Substitutions in a nanobody directed at a bacterial secondary thiamine-phosphate synthase enzyme

The starting design was a 115-residue nanobody (VHH) that sat against a strand and a neighbouring helix of its target, a bacterial secondary thiamine-phosphate synthase enzyme. All structures and binding outcomes described here were computed rather than measured.

Target sequence: MNYHTATITCQTTRPIDIIDITADVRSALEESGLQQGTVTLLSRHTTACLNINEREERLMQDMTTWLKRFIPKDGDWLHNIETIDGRDNAHSHLLGLFMNSSETIPFSEGQLMLGKWQSIFFIELDGPRPKREVLVHIQGE

Starting design: QLQLVESGGGLVQAGGSMRLSCAASRNIVDYRLGWHRQAPGKQRELVAKIGSRSSIYADSVKGRFTISRDNTKNTVYLQMNSLKVEDTAVYYCAAAETETGEKYWGQGTQVTVSS

Predicted starting complex, target first:
Amino acid sequence: MNYHTATITCQTTRPIDIIDITADVRSALEESGLQQGTVTLLSRHTTACLNINEREERLMQDMTTWLKRFIPKDGDWLHNIETIDGRDNAHSHLLGLFMNSSETIPFSEGQLMLGKWQSIFFIELDGPRPKREVLVHIQGE
Amino acid sequence: QLQLVESGGGLVQAGGSMRLSCAASRNIVDYRLGWHRQAPGKQRELVAKIGSRSSIYADSVKGRFTISRDNTKNTVYLQMNSLKVEDTAVYYCAAAETETGEKYWGQGTQVTVSS
């Protein structure tokens, strides 16, 4: 059993920002030299999440619209009272309850076992941010 | 087809900084670009790679090295800070075409970190 780790960094430019990181994950897997096992991804932030979904431009716009509608920033949220970091971001934390902090993806023959329409998204919920991190942990043989 | 030319290597004291550049012979928008390094007696290893909006770093350089790209100049950079003797290696620029996966390599530039 072998292990490989790497860090993906993302620069986010909008309050809700959806970034396809599939190619970065593939790069980490290729560097590992491992042929079968599992990749675990962890968003290192409470206000940014991971999701596997379809990469299609209109759908991605719908995702952004839906997230803004589902839990609005300007709600009467207790977390926004006397904020620790000066950010009114309760909505970002609350949205996180409905999305993943981590994703686990099996691989074989050195390839992620994603379906044809699956992309790995990093989803910023409290942007813009100059540097967001996703930990990549690969184990296998 | 795609040619990559590294520059900026040389000798630097431990704790110092250095910036490597990689000039590409054509537009790089459809490429993922990166840096690998090979120390004497070791296998070539990934240092960093950059796509359009995201980057990936090896654990050994995280927090010390920063990869960036300038698509208008067809150039990729590696800013190396807090250099250690262990960073001594030949550094290679690499590119992979996003659609085909075809890979291209530069000739390498030597970085030597002295104590």
């Amino acid at each position: 059993m072998n292990y490989h780790t790497a860090t993906i960094t993302c620069q986010t430019t909008r309050p809700i920002d959806i970034i396809d990181i599939t190619a970065d994950v593939r790069s980490a897997l290729e560097e590992s030299g491992l042929q079968q096992g599992t990749v675990t991804l962890l968003s290192r932030h409470t206000t940014a999440c991971l999701n596997i979904n379809e990469r299609e431009e209109r759908l991605m716009q719908d995702m952004t619209t839906w997230l803004k509608r589902f839990i609005p920033k300007d709600g009467d949220w207790l977390h926004n009272i006397e904020t620790i970091d000066g950010r009114d971001n309760a909505h970002s934390h609350l949205l996180g309850l409905f999305m993943n902090s981590s994703e686990t993806i099996p691989f074989s023959e050195g390839q992620l076992m994603l379906g044809k329409w699956q992309s790995i998204f990093f989803i910023e919920l409290d942007g813009p941010r100059p540097k967001r991190e996703v930990l990549v942990h690969i184990q296998g043989e | 087809q795609l040619q990559l030319v590294e520059s900026g290597g040389g000798l630097v004291q431990a704790g110092g900084s250095m910036r490597l550049s990689c000039a590409a012979s054509r537009n790089i928008v459809d490429y993922r670009l990166g840096w690998h390094r090979q120390a004497p007696g070791k296998q070539r290893e990934l240092v960093a790679k950059i796509g359009s909006r995201s980057s990936i770093y090896a654990d050994s350089v995280k927090g010390r090295f920063t990869i960036s790209r300038d698509n208008t100049k067809n150039t990729v950079y590696l800013q190396m800070n807090s250099l250690k003797v262990e960073d001594t290696a030949v550094y290679y620029c690499a590119a992979a075409e996003t659609e085909t996966g075809e890979k291209y390599w530069g000739q390498g530039t030597q970085v030597t970190v002295s104590s």

Residues were numbered sequentially along each chain, not by an antibody scheme. In the binder's CDR2, Ser55 and Tyr57 formed backbone hydrogen bonds with target strand residues Thr9 and Thr7, while Ile56 lay between strand and helix and Arg53 paired with target Asp17. On the target helix, Asp24 engaged binder Arg32 and Ser54, Ser27 hydrogen-bonded to binder Lys49, and Glu31 met binder Leu46. Binder framework residues Asp59 and Lys62 reached target Thr5 and Glu133, respectively, and Lys103 of CDR3 reached target Glu30.

1. The first step applied R53Q/K103E to the starting design. Binder Arg53 had formed a salt bridge with target Asp17 and rested on Ile19, close to the positive charge of target Arg14; binder Lys103 had formed a salt bridge with target Glu30. The predicted effect was strongly favorable for binding, and the variant became the running best. Gln53 kept the Ile19 contact and hydrogen-bonded to target Asp17 and the backbone of target Gln11, extending the main-chain pairing. Glu103 faced the like charge of target Glu30, and binder Lys49 lost its hydrogen bond to target Ser27. Added pairing and relief of repulsion at position 53 may have outweighed these costs, although neither substitution was tested alone.

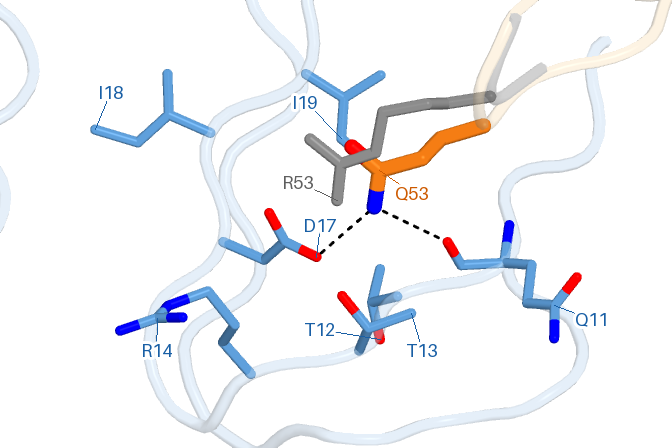
Close-up of R53Q, with the old side chain in gray, the new one in orange and target residues, including Gln11, Arg14, Asp17 and Ile19, in blue. Only one of the repeated predictions is pictured each time, with dashes for its possible hydrogen bonds; the description keeps to bonds found in a majority of the models.

2. S55T added a methyl group to the CDR2 serine whose backbone paired with target Thr9. With this substitution, the binder's affinity was predicted to fall sharply, and the running best was kept. The variant could not be placed reliably on the target, so its contacts were unknown. Threonine usually suits strands, but its branch may have crowded this closely paired segment.

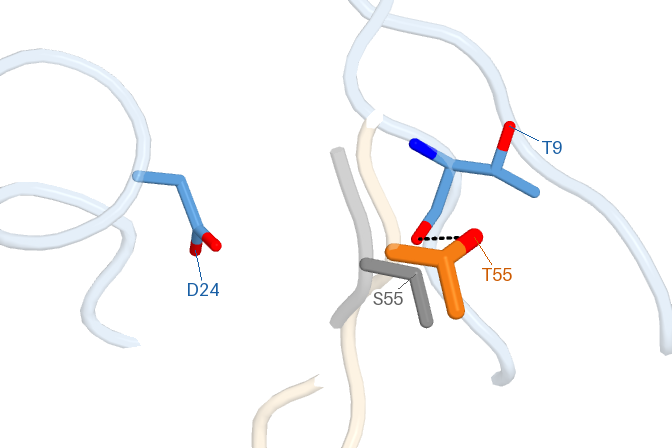
Close-up of S55T with target Thr9 and Asp24.

3. R32K replaced the CDR1 arginine that, in the running best, touched target Ala23, formed a salt bridge with Asp24 and hydrogen-bonded to Ser27. The computed direction for binding was steeply downward, and no dependable binding geometry emerged. Because lysine retained the positive charge, the helix probably required more: arginine's longer reach and flat guanidinium group, which can donate hydrogen bonds to several partners at once.

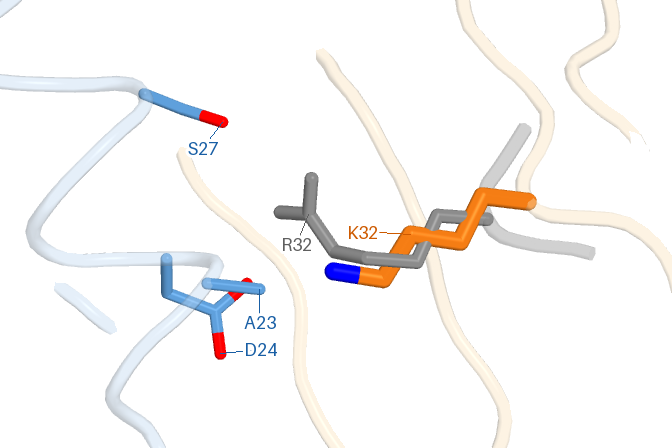
Close-up of R32K with target Ala23, Asp24 and Ser27.

4. I56Y changed the CDR2 isoleucine that lay against Ala6 and Ile8 of the target strand and Asp24 and Ala28 of the target helix. The modelled effect was strongly unfavorable for binding, and the binder's position became uncertain. The largely nonpolar space between strand and helix was probably ill-suited to a large, rigid ring bearing a hydroxyl.

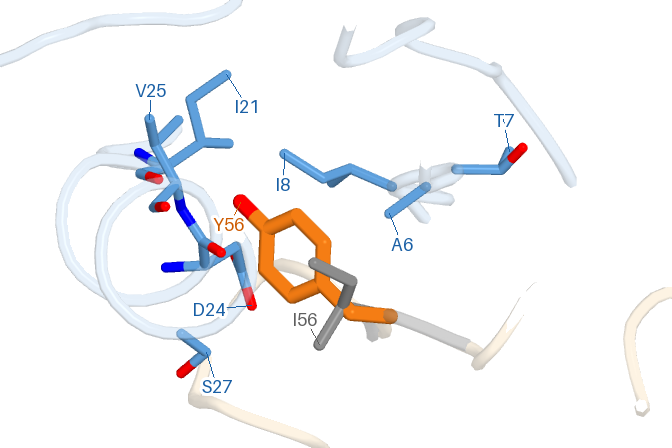
I56Y laid onto the earlier design's pose, with target residues including Ala6, Ile8 and Asp24.

5. R32K/S55T combined substitutions at the binder arginine that engaged the target helix and the binder serine paired with target Thr9. In a binder carrying both, affinity was expected to drop greatly. No trustworthy complex was obtained. Each substitution had fared poorly alone, and there was no sign that either compensated for the other.

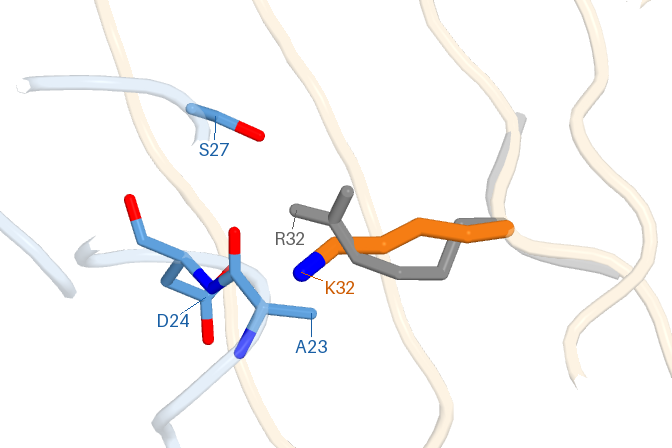
R32K in the R32K/S55T variant, laid onto the earlier design's pose, with target Ala23, Asp24 and Ser27.

6. S54I exchanged the CDR2 serine that hydrogen-bonded to target Asp24 for a branched hydrocarbon side chain. Predicted binding moved sharply downward, and the new contacts could not be assigned. A likely explanation was that isoleucine removed a hydroxyl suited to the target's carboxylate and put nonpolar bulk beside that charge.

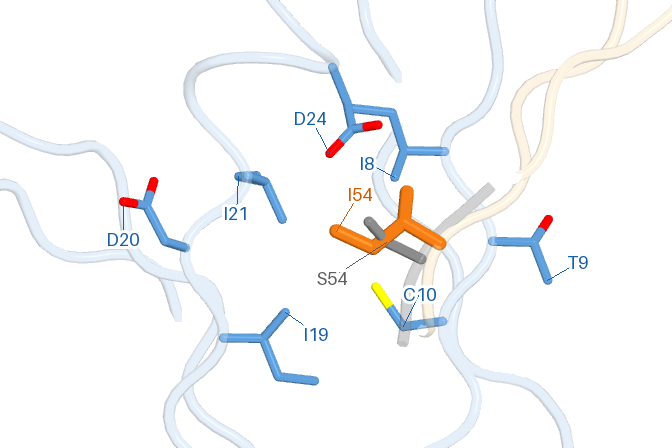
Close-up of S54I with target residues including Ile8, Cys10, Ile21 and Asp24.

7. R32I placed an uncharged residue where the binder's arginine had met target Ala23, Asp24 and Ser27. Its computed effect on binding was highly unfavorable, with no well-defined placement on the target. Isoleucine could supply neither the salt bridge nor a side-chain hydrogen bond, which supported the inference from step 3 that the guanidinium group mattered.

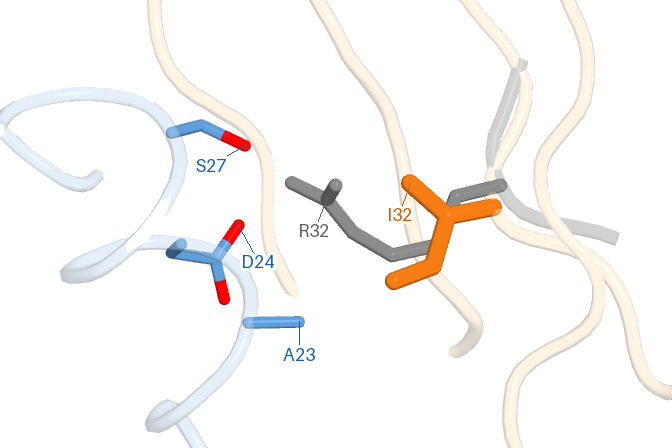
Close-up of R32I with target Ala23, Asp24 and Ser27.

8. S54G/I56L altered two CDR2 residues: Ser54, the hydrogen-bond partner of target Asp24, and Ile56, which contacted target Ala6, Ile8, Asp24 and Ala28. With this pair, affinity was predicted to fall steeply, and the interface was left unresolved. Glycine removed a hydroxyl and may have loosened the loop, while leucine shifted a branch point. This step alone could not separate their effects.

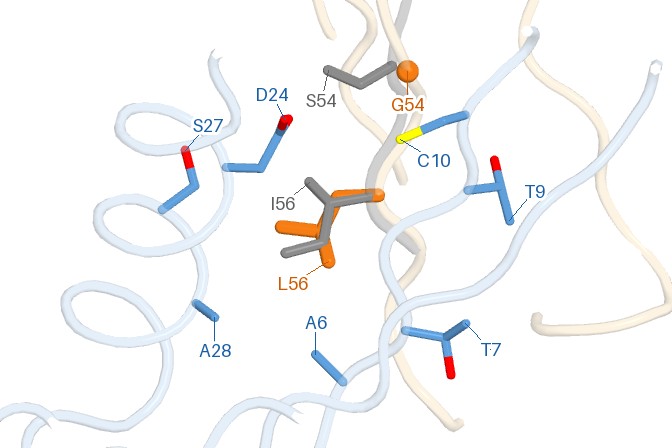
S54G/I56L laid onto the earlier design's pose, with target residues including Ala6, Thr9, Asp24 and Ala28.

9. R32L/Q53Y replaced the binder arginine on the target helix together with the binder glutamine that contacted target Gln11, Asp17 and Ile19. The direction of modelled binding was strongly downward, and no reliable arrangement was found. Losing Arg32 could have been sufficient, judging by steps 3 and 7, so the contribution of Tyr53 remained unclear.

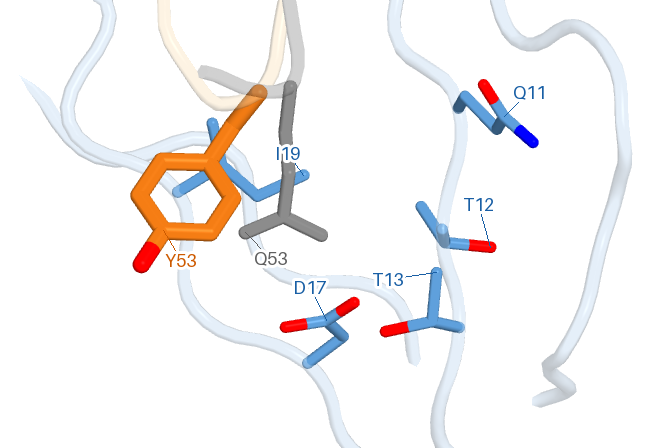
Q53Y in the R32L/Q53Y variant, laid onto the earlier design's pose, with target residues including Gln11, Asp17 and Ile19.

10. R32K/Y57N changed the binder's salt-bridge partner for target Asp24 and the CDR2 tyrosine that paired with the backbone of target Thr7 and leaned on Thr9. The predicted effect was very unfavorable for binding, and the variant's contacts could not be read with confidence. Asparagine offered less surface to cover Thr9, but R32K alone had already caused a large decline, so no separate cost could be assigned to Y57N.

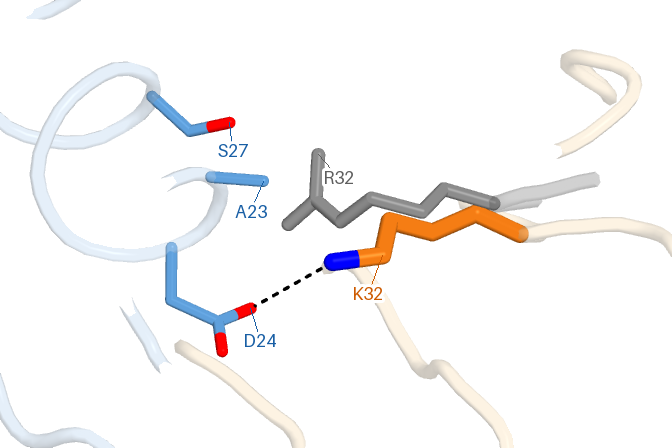
Close-up of R32K in the R32K/Y57N variant, with target Ala23, Asp24 and Ser27.

11. I56L was made alone on the running best, still the design from step 1, in which binder Ile56 touched target Ala6, Ile8, Asp24 and Ala28. With leucine there, affinity was predicted to rise, and the variant became the running best. Leu56 settled against target Ser27 and Ala28, and binder Lys49 regained its hydrogen bond to Ser27. Leucine has the same volume as isoleucine but branches farther from the backbone, which may have fitted the helix better. The result also implicated S54G in the decline at step 8.

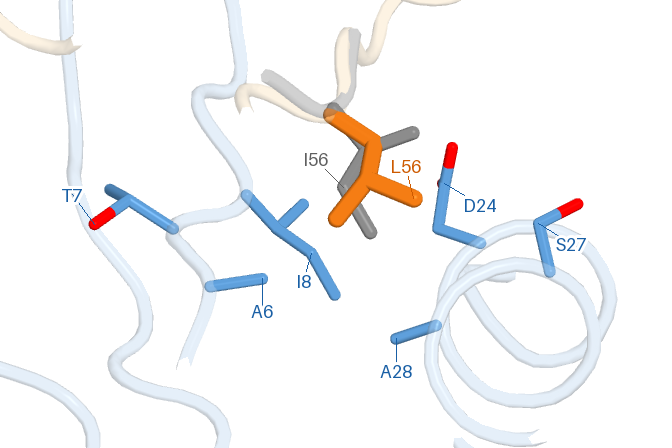
Close-up of I56L with target residues including Ala6, Ile8, Ser27 and Ala28.

12. L56F put an aromatic ring in place of the binder leucine that rested on target Ser27 and Ala28. Computed binding turned sharply downward, and the binder had no clear seat on the target. Since phenylalanine lacks tyrosine's hydroxyl, ring size and shape seemed the likelier problem both here and in step 4.

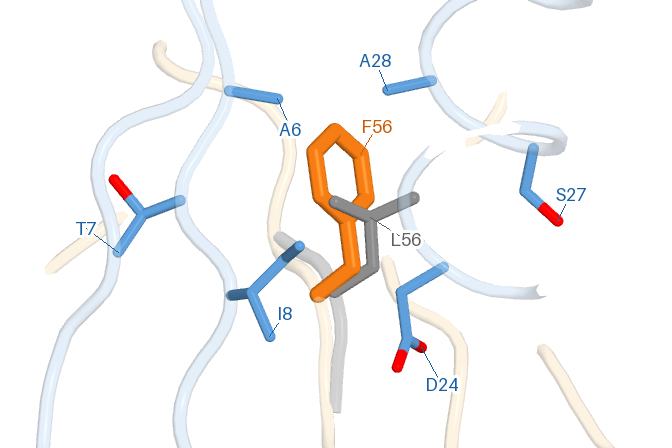
L56F laid onto the earlier design's pose, with target residues including Ile8, Ser27 and Ala28.

13. L56H introduced a smaller, more polar ring at the same binder position, where leucine had met target Ser27 and Ala28. The expected effect on binding was strongly unfavorable, and the modelled complex was too uncertain to interpret. Together with the tyrosine and phenylalanine variants, this suggested a site suited to a medium-sized aliphatic side chain rather than a flat ring.

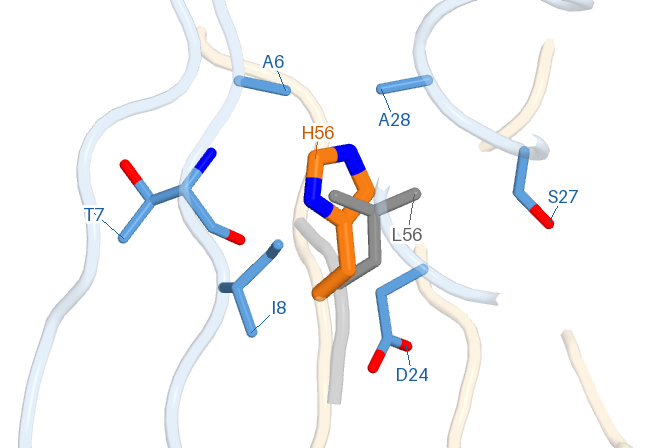
L56H laid onto the earlier design's pose, with target residues including Ala6, Ser27 and Ala28.

14. S52D added a negative charge at a CDR2 serine that had no persistent contact with the target. For a binder carrying it, affinity was predicted to increase, and this variant became the running best. Asp52 likewise made no lasting target contact, so the contacts did not explain the gain. An influence on loop shape or longer-range electrostatics was possible.

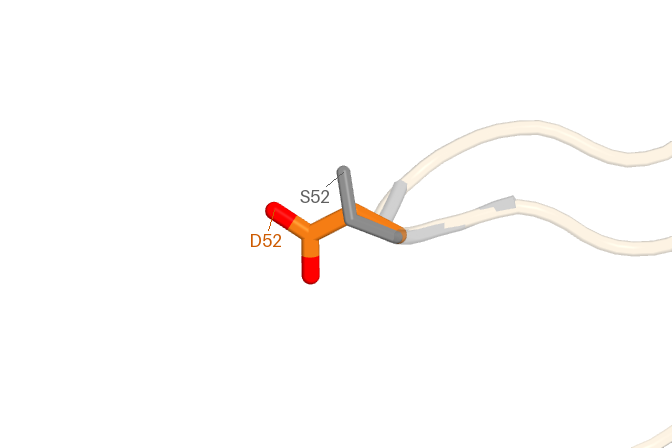
Close-up of S52D, with no target residue near enough to be drawn.

15. R32I/S54W replaced the binder's polar partners for target Asp24, of which Arg32 also contacted target Ala23 and Ser27. The predicted direction for binding was steeply downward, with no credible docked arrangement. R32I had been damaging alone on an earlier background. Tryptophan may have added crowding beside Asp24, but its share was not isolated.

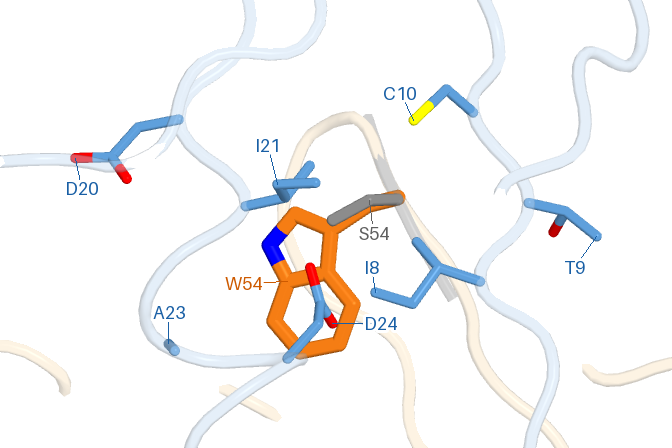
S54W in the R32I/S54W variant, laid onto the earlier design's pose, with target residues including Ile8, Ile21 and Asp24.

16. Q53Y/S55K changed binder Gln53, which engaged target Gln11, Asp17 and Ile19, and binder Ser55, which paired with target Thr9. The computed effect was highly unfavorable for binding, and the new side chains could not be located reliably. Either larger residue might have disturbed the backbone pairing of CDR2, and neither was tested alone.

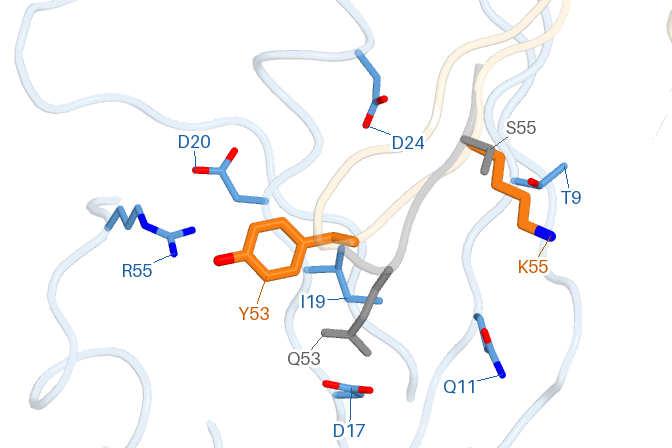
Q53Y/S55K laid onto the earlier design's pose, with target residues including Thr9, Gln11, Asp17 and Ile19.

17. S54N substituted an amide for the hydroxyl of the binder serine that hydrogen-bonded to target Asp24. With asparagine there, affinity was expected to fall greatly, and no secure binding mode was obtained. Asparagine can also donate hydrogen bonds, so polarity alone appeared insufficient. Taken with the other variants at this position, the result suggested a need for both small size and a hydroxyl.

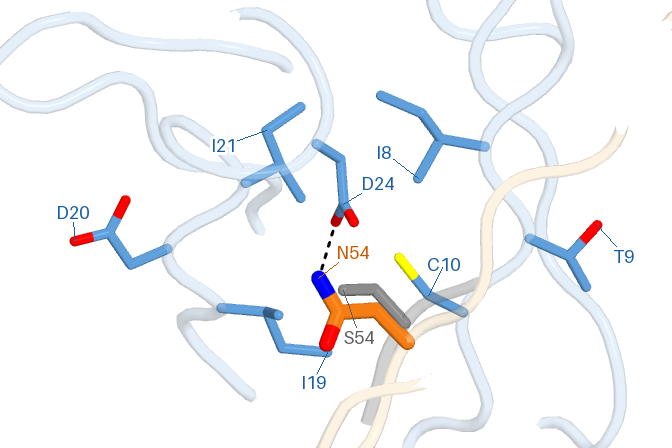
Close-up of S54N with target residues including Ile8, Cys10, Ile21 and Asp24.

The best design overall was that of step 14, which carried S52D/R53Q/I56L/K103E. It ranked far above the starting design in predicted binding, and its interface was modelled with confidence.

Final design: QLQLVESGGGLVQAGGSMRLSCAASRNIVDYRLGWHRQAPGKQRELVAKIGDQSSLYADSVKGRFTISRDNTKNTVYLQMNSLKVEDTAVYYCAAAETETGEEYWGQGTQVTVSS

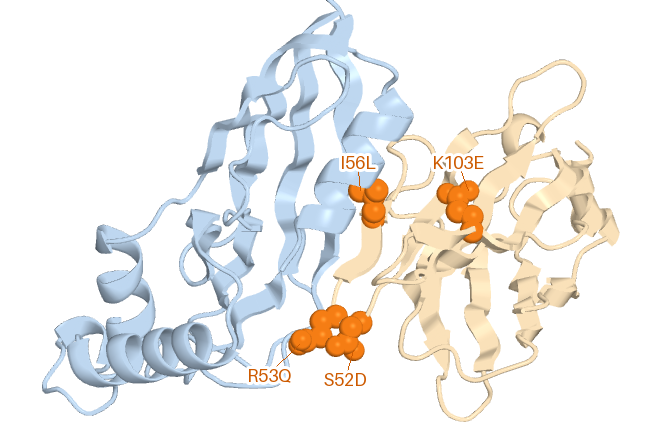
The whole final complex, with the target in pale blue, the binder in pale orange and the side chains that differ from the start as orange spheres.

Overall, the predictions favored a binder whose CDR2 ran along the target strand and adjoining loop, with Gln53, Ser55 and Tyr57 pairing with the backbone of target Gln11, Thr9 and Thr7. Neutral glutamine at binder position 53 was favored over arginine, though only tested alongside K103E, and aspartate at 52 helped without a steady contact. Against the target helix, the preferred binder residues were arginine at 32 for Asp24 and Ser27, serine at 54 for Asp24, and an aliphatic residue at 56, leucine ahead of isoleucine. Binder Leu46, Asp59 and Lys62 supplied framework contacts but were never varied. The predictions argued against replacing binder Arg32, even with lysine, against rings at 56, against enlarging or removing the side chain at 54, and against even the extra methyl of threonine at 55.